Fitting a helical minibinder to a Bet v I family protein

Oily side chains gain from leaving water, while polar groups pay for burial unless they find a partner. A binder must reconcile the two on this Bet v I/major latex protein domain-containing protein from Camelineae, where aromatic and aliphatic side chains sit among charged residues and loop backbone. Every structure and binding effect here comes from computation, with no experiment behind it.

The target: MALKGTSSVNFDVKSPASDFFQEFMVKTNFPKEGHAEIEIDTIAGTEKRRNRYKMSRFHITKDWYETIKESLPDDKTWQNLDRFKQLEGTMTVIAKEGGKGAEGVWTVEYEKTRSELDVPHFIIDTCVKFFKVMDENLLELSN

The starting binder, 64 residues long: MTEKEKLLSIIRGAAFFEGIQVVADANGFDENNPPSDEEMKVFKKLLQEFVDDVMERAEKKLDE

The two are predicted to dock like this:
């Protein structure tokens, strides 16, 4: 029974890749001042090179919960913050030709605290919904 | 960045990630019944309130 796993969701980005990636780095609620690995490279395509932007967000460890759990409210909602021993999100944004948007890939690597917990598909999909709203807002400002 | 700032950053990410499921459970959303586009506006607000509450408590705890 696997406690560790990786799940990815691909989504269309309508903004230019660099604009979307910069907005992700600046505007997301994920740890912004934690560890982040940023990779910007150019990958060869069939006709043109495409830029790839990649950021690995600093992952979560269980130790933070143990540090503060006595200060949290004593209700069931807050006690469920112990679902994951580790979580790491990675945003990959691959520019499309002509600056006409990008391919977004949201990848989450996780380790569950218990084997009966579900794979975090809902969490991952909901993140993508937030990213799509961010993209829409960015397009409105550009227009 | 100080050790306190590093830990608070980790707590914020944890609160956001796990908070999605916590807020969804409290509001009847799941993989088979996800929030609509309109419901996402409320969901985002509730999640931000949850994260802010966790962060307030975490800051107080770390200042003890």
């Amino acid at each position: 029974m696997a406690l560790k796993g990786t799940s990815s969701v691909n989504f269309d980005v309508k903004s230019p890749a660099s604009d979307f990636f910069q907005e992700f780095m600046v505007k997301t609620n994920f740890p912004k001042e934690g560890h982040a690995e940023i990779e910007i490279d150019t990958i060869a395509g069939t006709e043109k090179r495409r830029n790839r932007y990649k950021m690995s967000r600093f992952h979560i460890t269980k130790d933070w919960y143990e540090t503060i759990k006595e200060s949290l409210p004593d209700d069931k909602t807050w006690q469920n913050l112990d679902r994951f021993k580790q979580l790491e999100g990675t945003m990959t944004v691959i520019a499309k030709e002509g600056g006409k948007g990008a391919e977004g890939v949201w990848t989450v690597e996780y380790e569950k605290t218990r084997s009966e917990l579900d794979v975090p598909h809902f969490i991952i999909d909901t993140c993508v919904k937030f990213f799509k709203v961010m993209d829409e807002n960015l397009l409105e400002l550009s227009n | 960045m100080t050790e306190k700032e590093k830990l608070l950053s980790i707590i914020r990410g944890a609160a956001f990630f796990e908070g999605i499921q916590v807020v969804a459970d409290a509001n009847g959303f799941d993989e088979n019944n996800p929030p609509s586009d309109e419901e996402m506006k409320v969901f985002k607000k509730l999640l931000q309130e949850f994260v802010d509450d966790v962060m307030e408590r975490a800051e107080k705890k770390l200042d003890e």

Each round makes a few swaps in the best binder so far, which we call the template.

Let's talk about Ala14→Gly, Phe43→Leu and Lys61→Asp. Together they leave predicted binding about the same, so the template stays. Gly14 gives up the target's Trp64 and only grazes Ile60, Leu43 lets go of target Thr126 and Phe130, and Asp61 leaves target Ile68. New packing by binder Phe16 and Ile20 on target Cys127 may compensate.

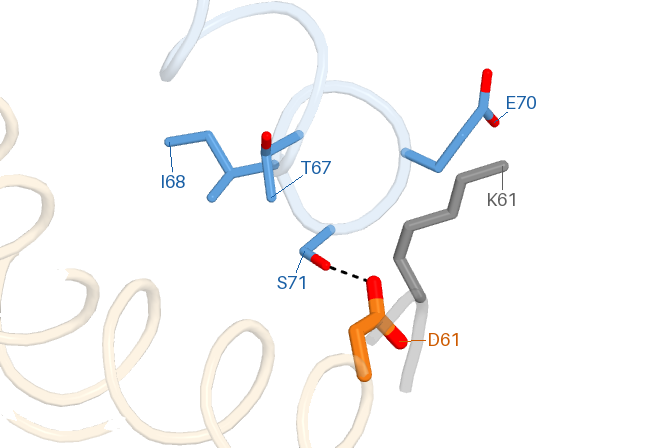
Lys61→Asp beside target Thr67, Ile68, Glu70 and Ser71, with the old side chain gray, the new one orange and the target blue. The close-ups each come from a single predicted structure, whose polar contacts are dashed; the text counts only contacts that most of the models share.

Given Ile11→Trp and Asp30→Phe, the variant is expected to fall short of the template. Ile11, in the first helix, touches target Trp64 and Ile68, but the bulkier indole keeps only Trp64. Loop position 30 merely brushes target Phe122 either way. The binder shifts and its Asp25 loses a salt bridge to target Arg83, perhaps to make room for the indole.

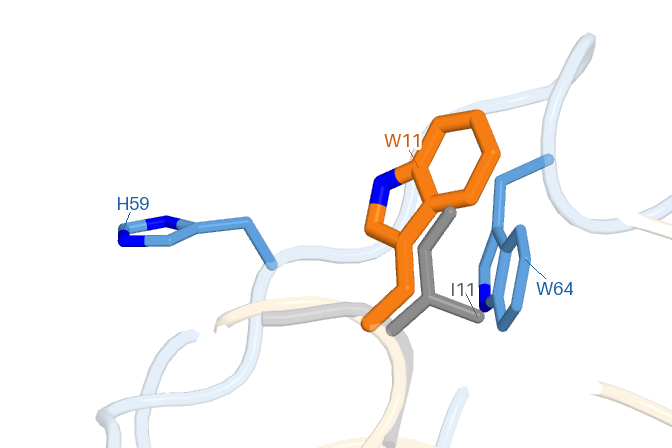
Ile11→Trp near target His59 and Trp64, with the old binder laid onto the new pose.

Per the run, Glu18→Gln, Ala24→Trp and Pro34→Glu appear to compromise predicted binding severely. The variant has no reliable placement. In the template, Glu18 hydrogen-bonds to the backbone of target Arg83 and Phe84, and Ala24 sits against target Phe122. An amide may replace the carboxylate poorly, or tryptophan may crowd the alanine's space.

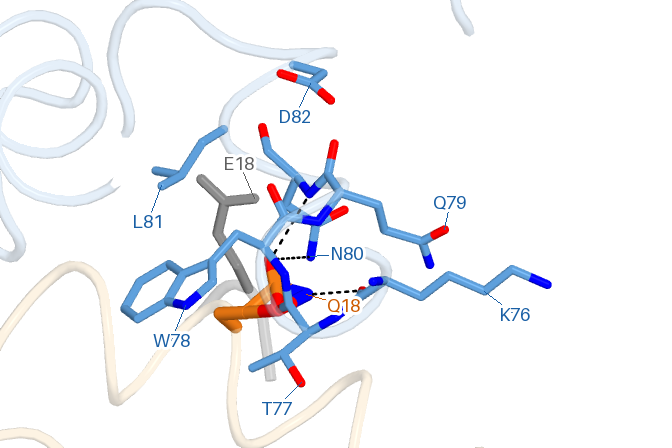
Glu18→Gln with the target stretch from Lys76 to Asp82.

Our model estimates that Ala14→Glu and Phe50→Leu greatly diminish binding. It cannot dock this variant convincingly. Ala14 faces target Ile60 and Trp64, a greasy setting where a charge is probably costly. Phe50, in the second helix, rests on target Trp78 and Leu81, and leucine lacks its flat ring.

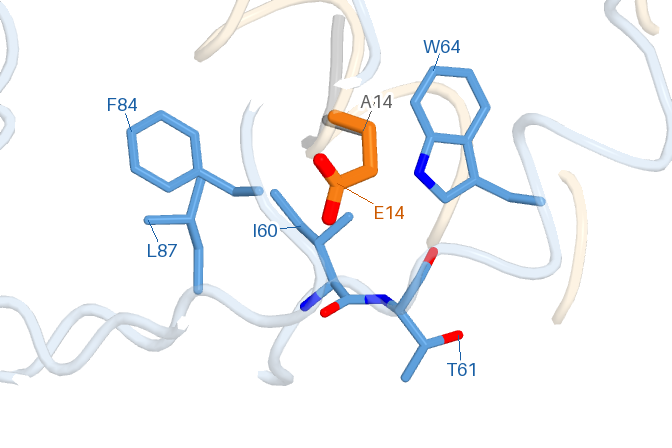
Ala14→Glu laid onto the earlier pose, near target Ile60, Trp64, Phe84 and Leu87.

Consider Ala14→Trp and Ile20→His, which are predicted to hurt binding badly. No trustworthy complex emerges. Ile20 nestles among target Phe122, Ile123, Thr126 and Phe130, a largely nonpolar patch that may reject an imidazole. Tryptophan could also overfill the space at position 14.

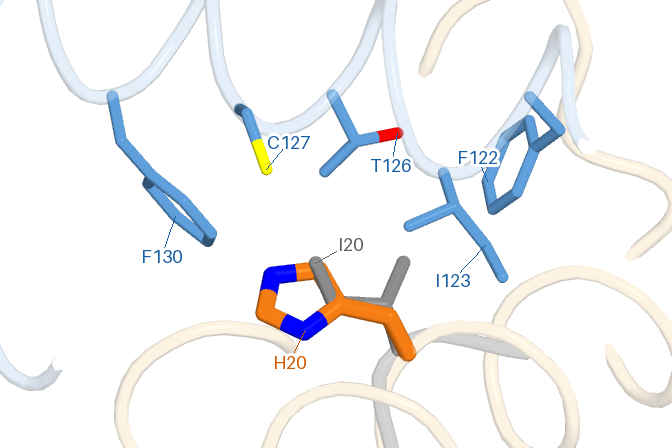
Ile20→His laid onto the earlier pose, among target Phe122, Ile123, Thr126, Cys127 and Phe130.

With Phe17→Lys, Met40→Lys and Lys61→Arg, binding is expected to fall far below the template's. The binder's position becomes uncertain. Phe17 reaches into a hydrophobic pocket of target Ile60, Leu87, Trp106, Val108 and Ile123, where a lysine charge would probably lack a partner. Lys40 also brings positive charge to where methionine lay against target Lys129 and Phe130.

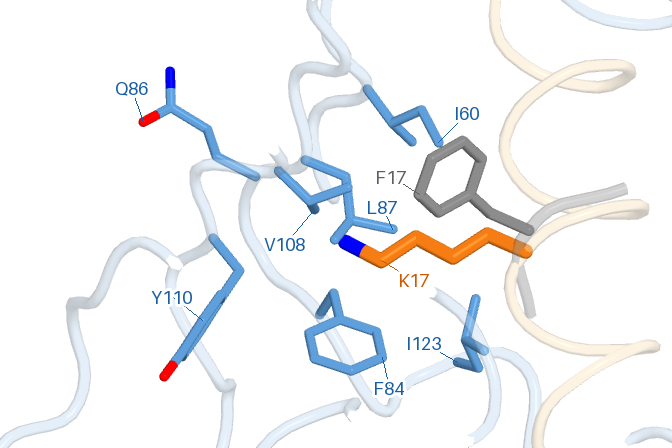
Phe17→Lys laid onto the earlier pose, near target Ile60, Leu87, Val108 and Ile123.

Ala14→Met, Gln21→Trp and Val22→Lys appear to boost predicted binding, and all three enter the template. The binder settles into a shifted pose, with Met14 reaching target Ile68 and Trp78. Trp21 keeps glutamine's contacts with target Arg83 and Ile123, adds Gln79 and Phe122, and hydrogen-bonds to Asn80. Lys22 trades valine's packing for a hydrogen bond to the backbone of target Thr77. Larger side chains with both greasy and polar parts plausibly suit this mixed surface, though no swap can claim the gain alone.

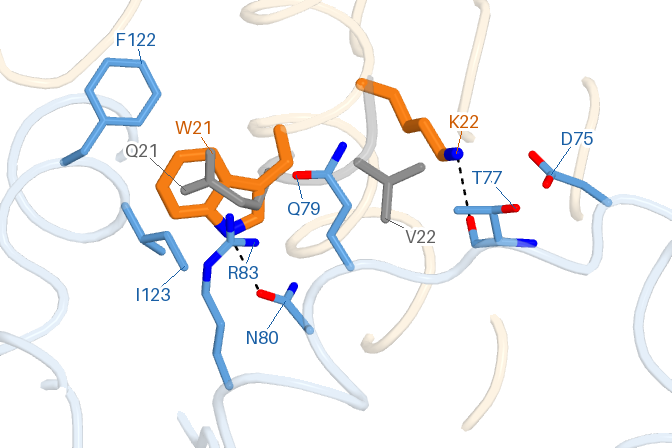
Gln21→Trp and Val22→Lys with target Thr77, Gln79, Asn80, Arg83, Phe122 and Ile123.

The model estimates that Lys22→Arg and Pro34→Phe sharply weaken binding. Arg22 moves the backbone hydrogen bond from target Thr77 to Lys76. Where the loop's proline hardly meets the target, Phe34 lies against Phe122, Asp125, Thr126 and Lys129. Binder Gln48 loses target Phe130, but the contacts do not explain so large a drop.

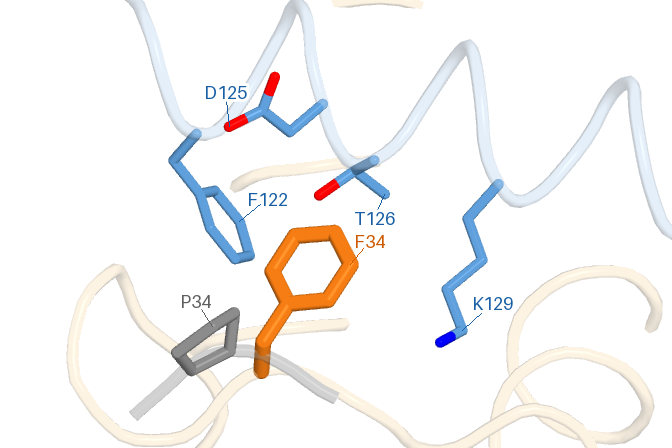
Pro34→Phe beside target Phe122, Asp125, Thr126 and Lys129.

Let's turn to Pro35→Ile, Met40→Asp and Arg57→Met. They are predicted to hurt binding a great deal, leaving no dependable pose. Pro35 may hold the loop in shape for its backbone hydrogen bond to target Lys129. Met40 covers target Thr126, Lys129 and Phe130, which a short, charged aspartate would do poorly, and Arg57 leans on target Pro73.

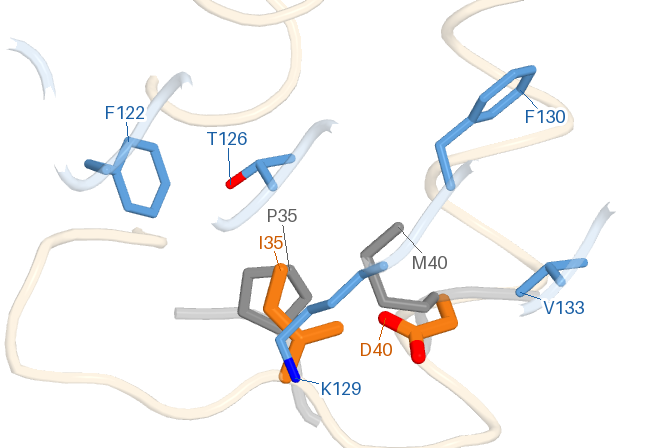
Met40→Asp and Pro35→Ile near target Phe122, Thr126, Lys129, Phe130 and Val133.

Given Ala15→Glu and Asp30→Ile, the variant is expected to trail the template by a wide margin. It finds no convincing fit, although Ala15 only skims target Trp78 and Asp30 only skims target Phe122. Such light contacts explain little. Glutamate may crowd the target's loop, or isoleucine may disturb the binder's own.

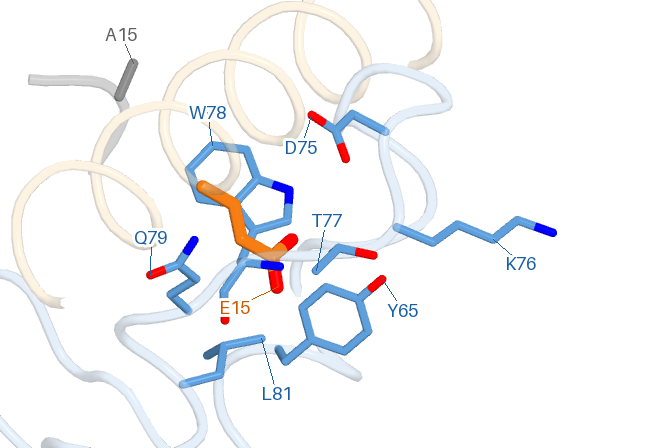
Ala15→Glu laid onto the earlier pose, near target Tyr65, Thr77, Trp78 and Gln79.

In the calculations, Gln48→Asp and Phe50→Tyr appear to strengthen binding, and both join the template. Asp48 touches target Phe130 just as glutamine does. Phe50 has had no stable contact since the pose shifted, whereas tyrosine hydrogen-bonds to target Trp78. That bond is a plausible source of the gain, even as binder Met14 loses target Ile68, but the swaps are not tested separately.

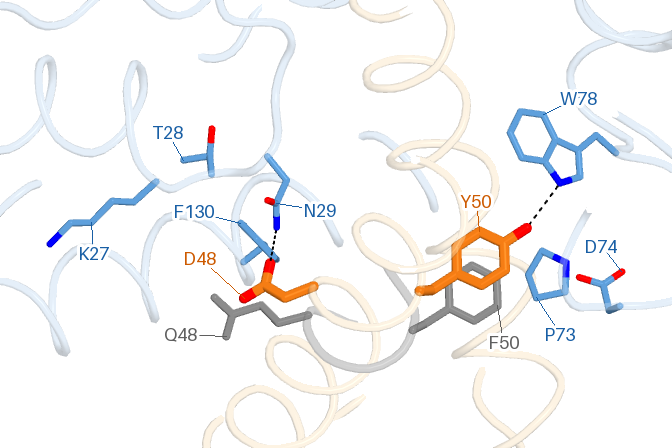
Gln48→Asp and Phe50→Tyr with target Asn29, Pro73, Trp78 and Phe130.

Our model estimates that Met14→Ile, Phe16→Pro and Phe17→Ala cut binding steeply. Ile14 keeps target Trp78 and gains Ile60 but loses Trp64 and Leu81. Pro16 abandons target Cys127 and Phe130 and probably strains the helix. Ala17 retains a backbone hydrogen bond to target Asn80 but vacates the pocket of Leu87, Trp106, Ile123 and Cys127, which a methyl group cannot fill.

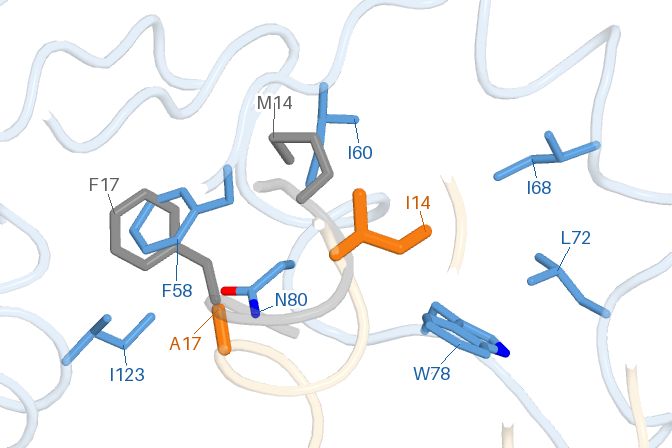
Phe17→Ala and Met14→Ile with target Ile60, Trp78, Asn80 and Ile123.

Now take Ile11→Ser, Phe16→Ile and Phe29→Met, which are predicted to hurt binding. Ser11 replaces packing on target Trp64 and Ile68 with a hydrogen bond to Trp64. Ile16 meets target Thr28 and Phe58 instead of Cys127 and Phe130, while Met29 loses a faint touch on target Phe122. The new polar bond probably does not repay the lost hydrophobic cover.

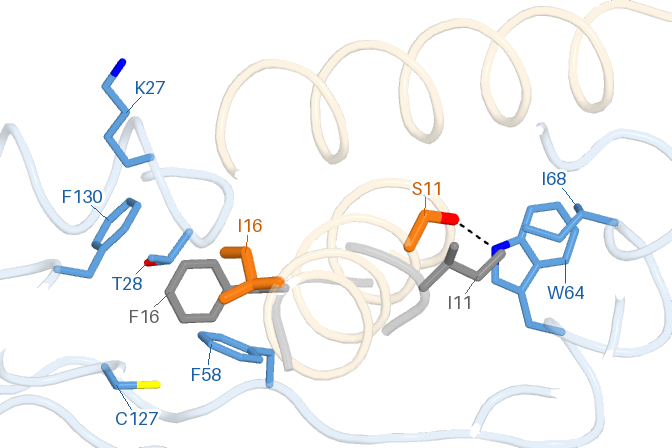
Phe16→Ile and Ile11→Ser with target Thr28, Phe58, Trp64, Ile68, Cys127 and Phe130.

With Glu18→Ser and Asp30→Ala, the variant is expected to bind far less well than the template. Glu18 hydrogen-bonds to the backbone of target Gln79 and Asn80, while the shorter serine only rests on Trp78 and Leu81. Binder Phe17 also loses target Asn80, Trp106 and Cys127. Position 30 remains marginal, which suggests that the glutamate helps seat its neighbor in the pocket.

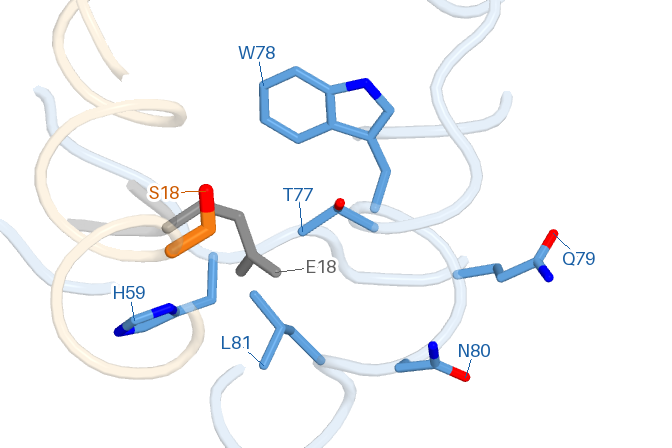
Glu18→Ser near target Trp78, Gln79, Asn80 and Leu81.

Per the run, Leu7→Ile, Phe16→Ile and Glu31→Ser appear to lower computed binding drastically. Ile7 moves from target Trp64 to Thr67 and Ile68, and Ser31 scarcely reaches target Phe122, where glutamate lay. Ile16 again leaves target Cys127 and Phe130, and binder Asp48 again loses Phe130. The repetition hints that this patch needs the aromatic ring.

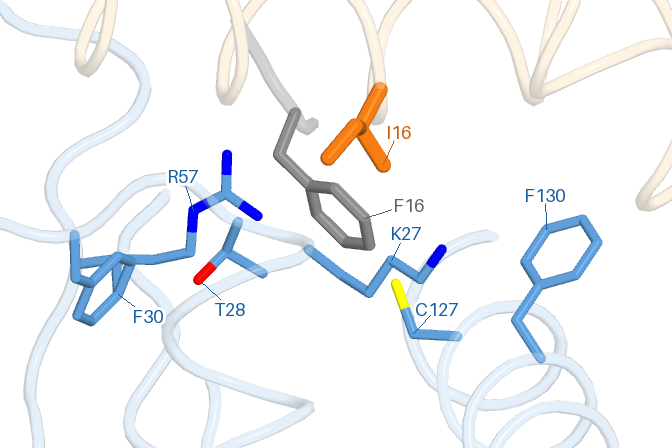
Phe16→Ile near target Lys27, Thr28, Cys127 and Phe130.

The model estimates that Phe16→Asp, Tyr50→Leu and Lys61→Gln greatly reduce binding. It cannot place the binder with confidence. Aspartate brings charge to the position facing target Cys127 and Phe130, and leucine cannot hydrogen-bond to target Trp78. Losing Lys61's contact with target Ile68 seems less likely to matter, since an earlier variant tolerates that loss.

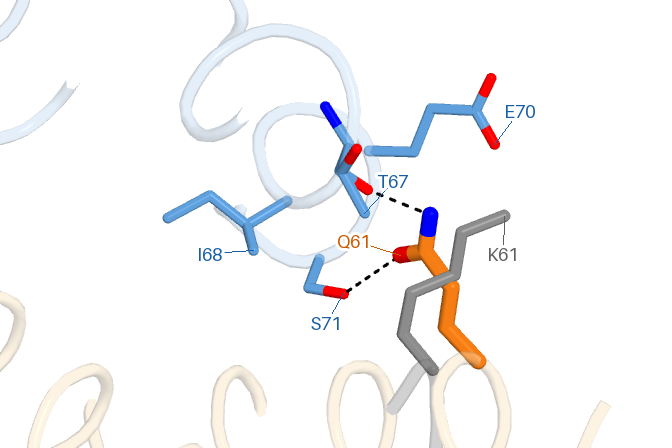
Lys61→Gln beside target Thr67, Ile68, Glu70 and Ser71.

Let's look at Leu7→Tyr, Pro34→Glu and Val54→Leu. Predicted binding hardly changes, and the template stays. Tyr7 exchanges target Trp64 for Thr67 and Ile68, and Leu54 keeps target Trp78 but loses Pro73. Glu34 touches target Phe122 and forms a salt bridge with Lys129, yet sits near the like-charged Asp125, so gains and costs may cancel.

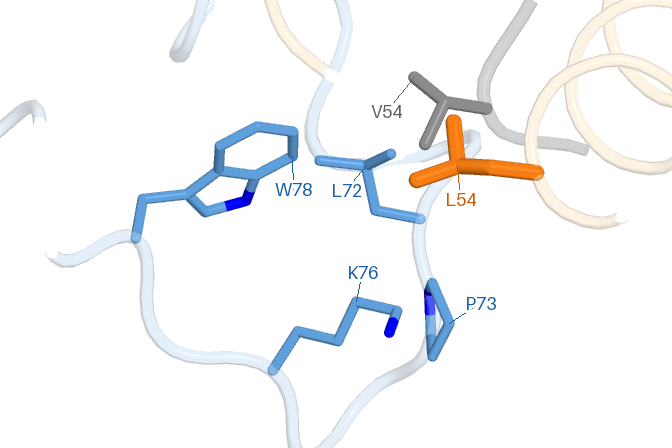
Val54→Leu with target Leu72, Pro73, Lys76 and Trp78.

The best design carries Ala14→Met, Gln21→Trp, Val22→Lys, Gln48→Asp and Phe50→Tyr. It is predicted to bind far better than the start, with a confidently modelled interface.

Its sequence: MTEKEKLLSIIRGMAFFEGIWKVADANGFDENNPPSDEEMKVFKKLLDEYVDDVMERAEKKLDE

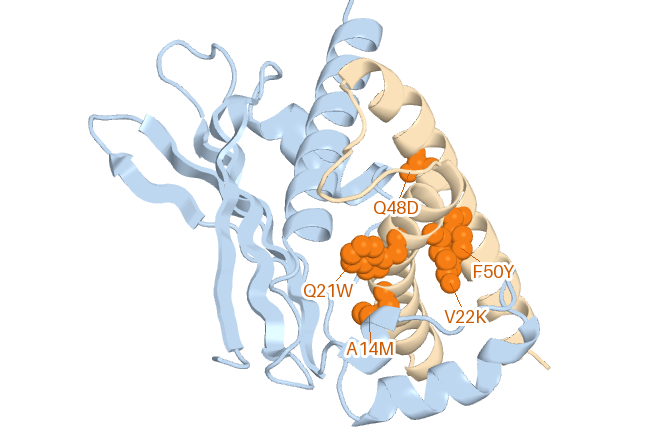
The final complex, with the target pale blue, the binder pale orange and side chains that differ from the start as orange spheres.

The predictions favor a hydrophobic core on the binder's first helix. Phe17 fills the pocket at target Leu87 and Trp106, Phe16 covers target Cys127 and Phe130, and Ile20 meets target Phe122 and Ile123. Ile11 and the flexible Met14 lie against target Trp64, while Met40 on the second helix adds cover over target Phe130.

Around that core, they favor side chains that can hydrogen-bond to target residues 78 to 80: Glu18 to the backbone, Trp21 to Asn80 and Tyr50 to Trp78. Binder positions 7, 43, 54 and 61 look more forgiving. The things to avoid are charge at 14, 16, 17 or 40, smaller side chains at 16, 17, 18 or 50, and bulk added simply to gain contact. Because every swap is tested alongside others, each of these preferences remains an inference.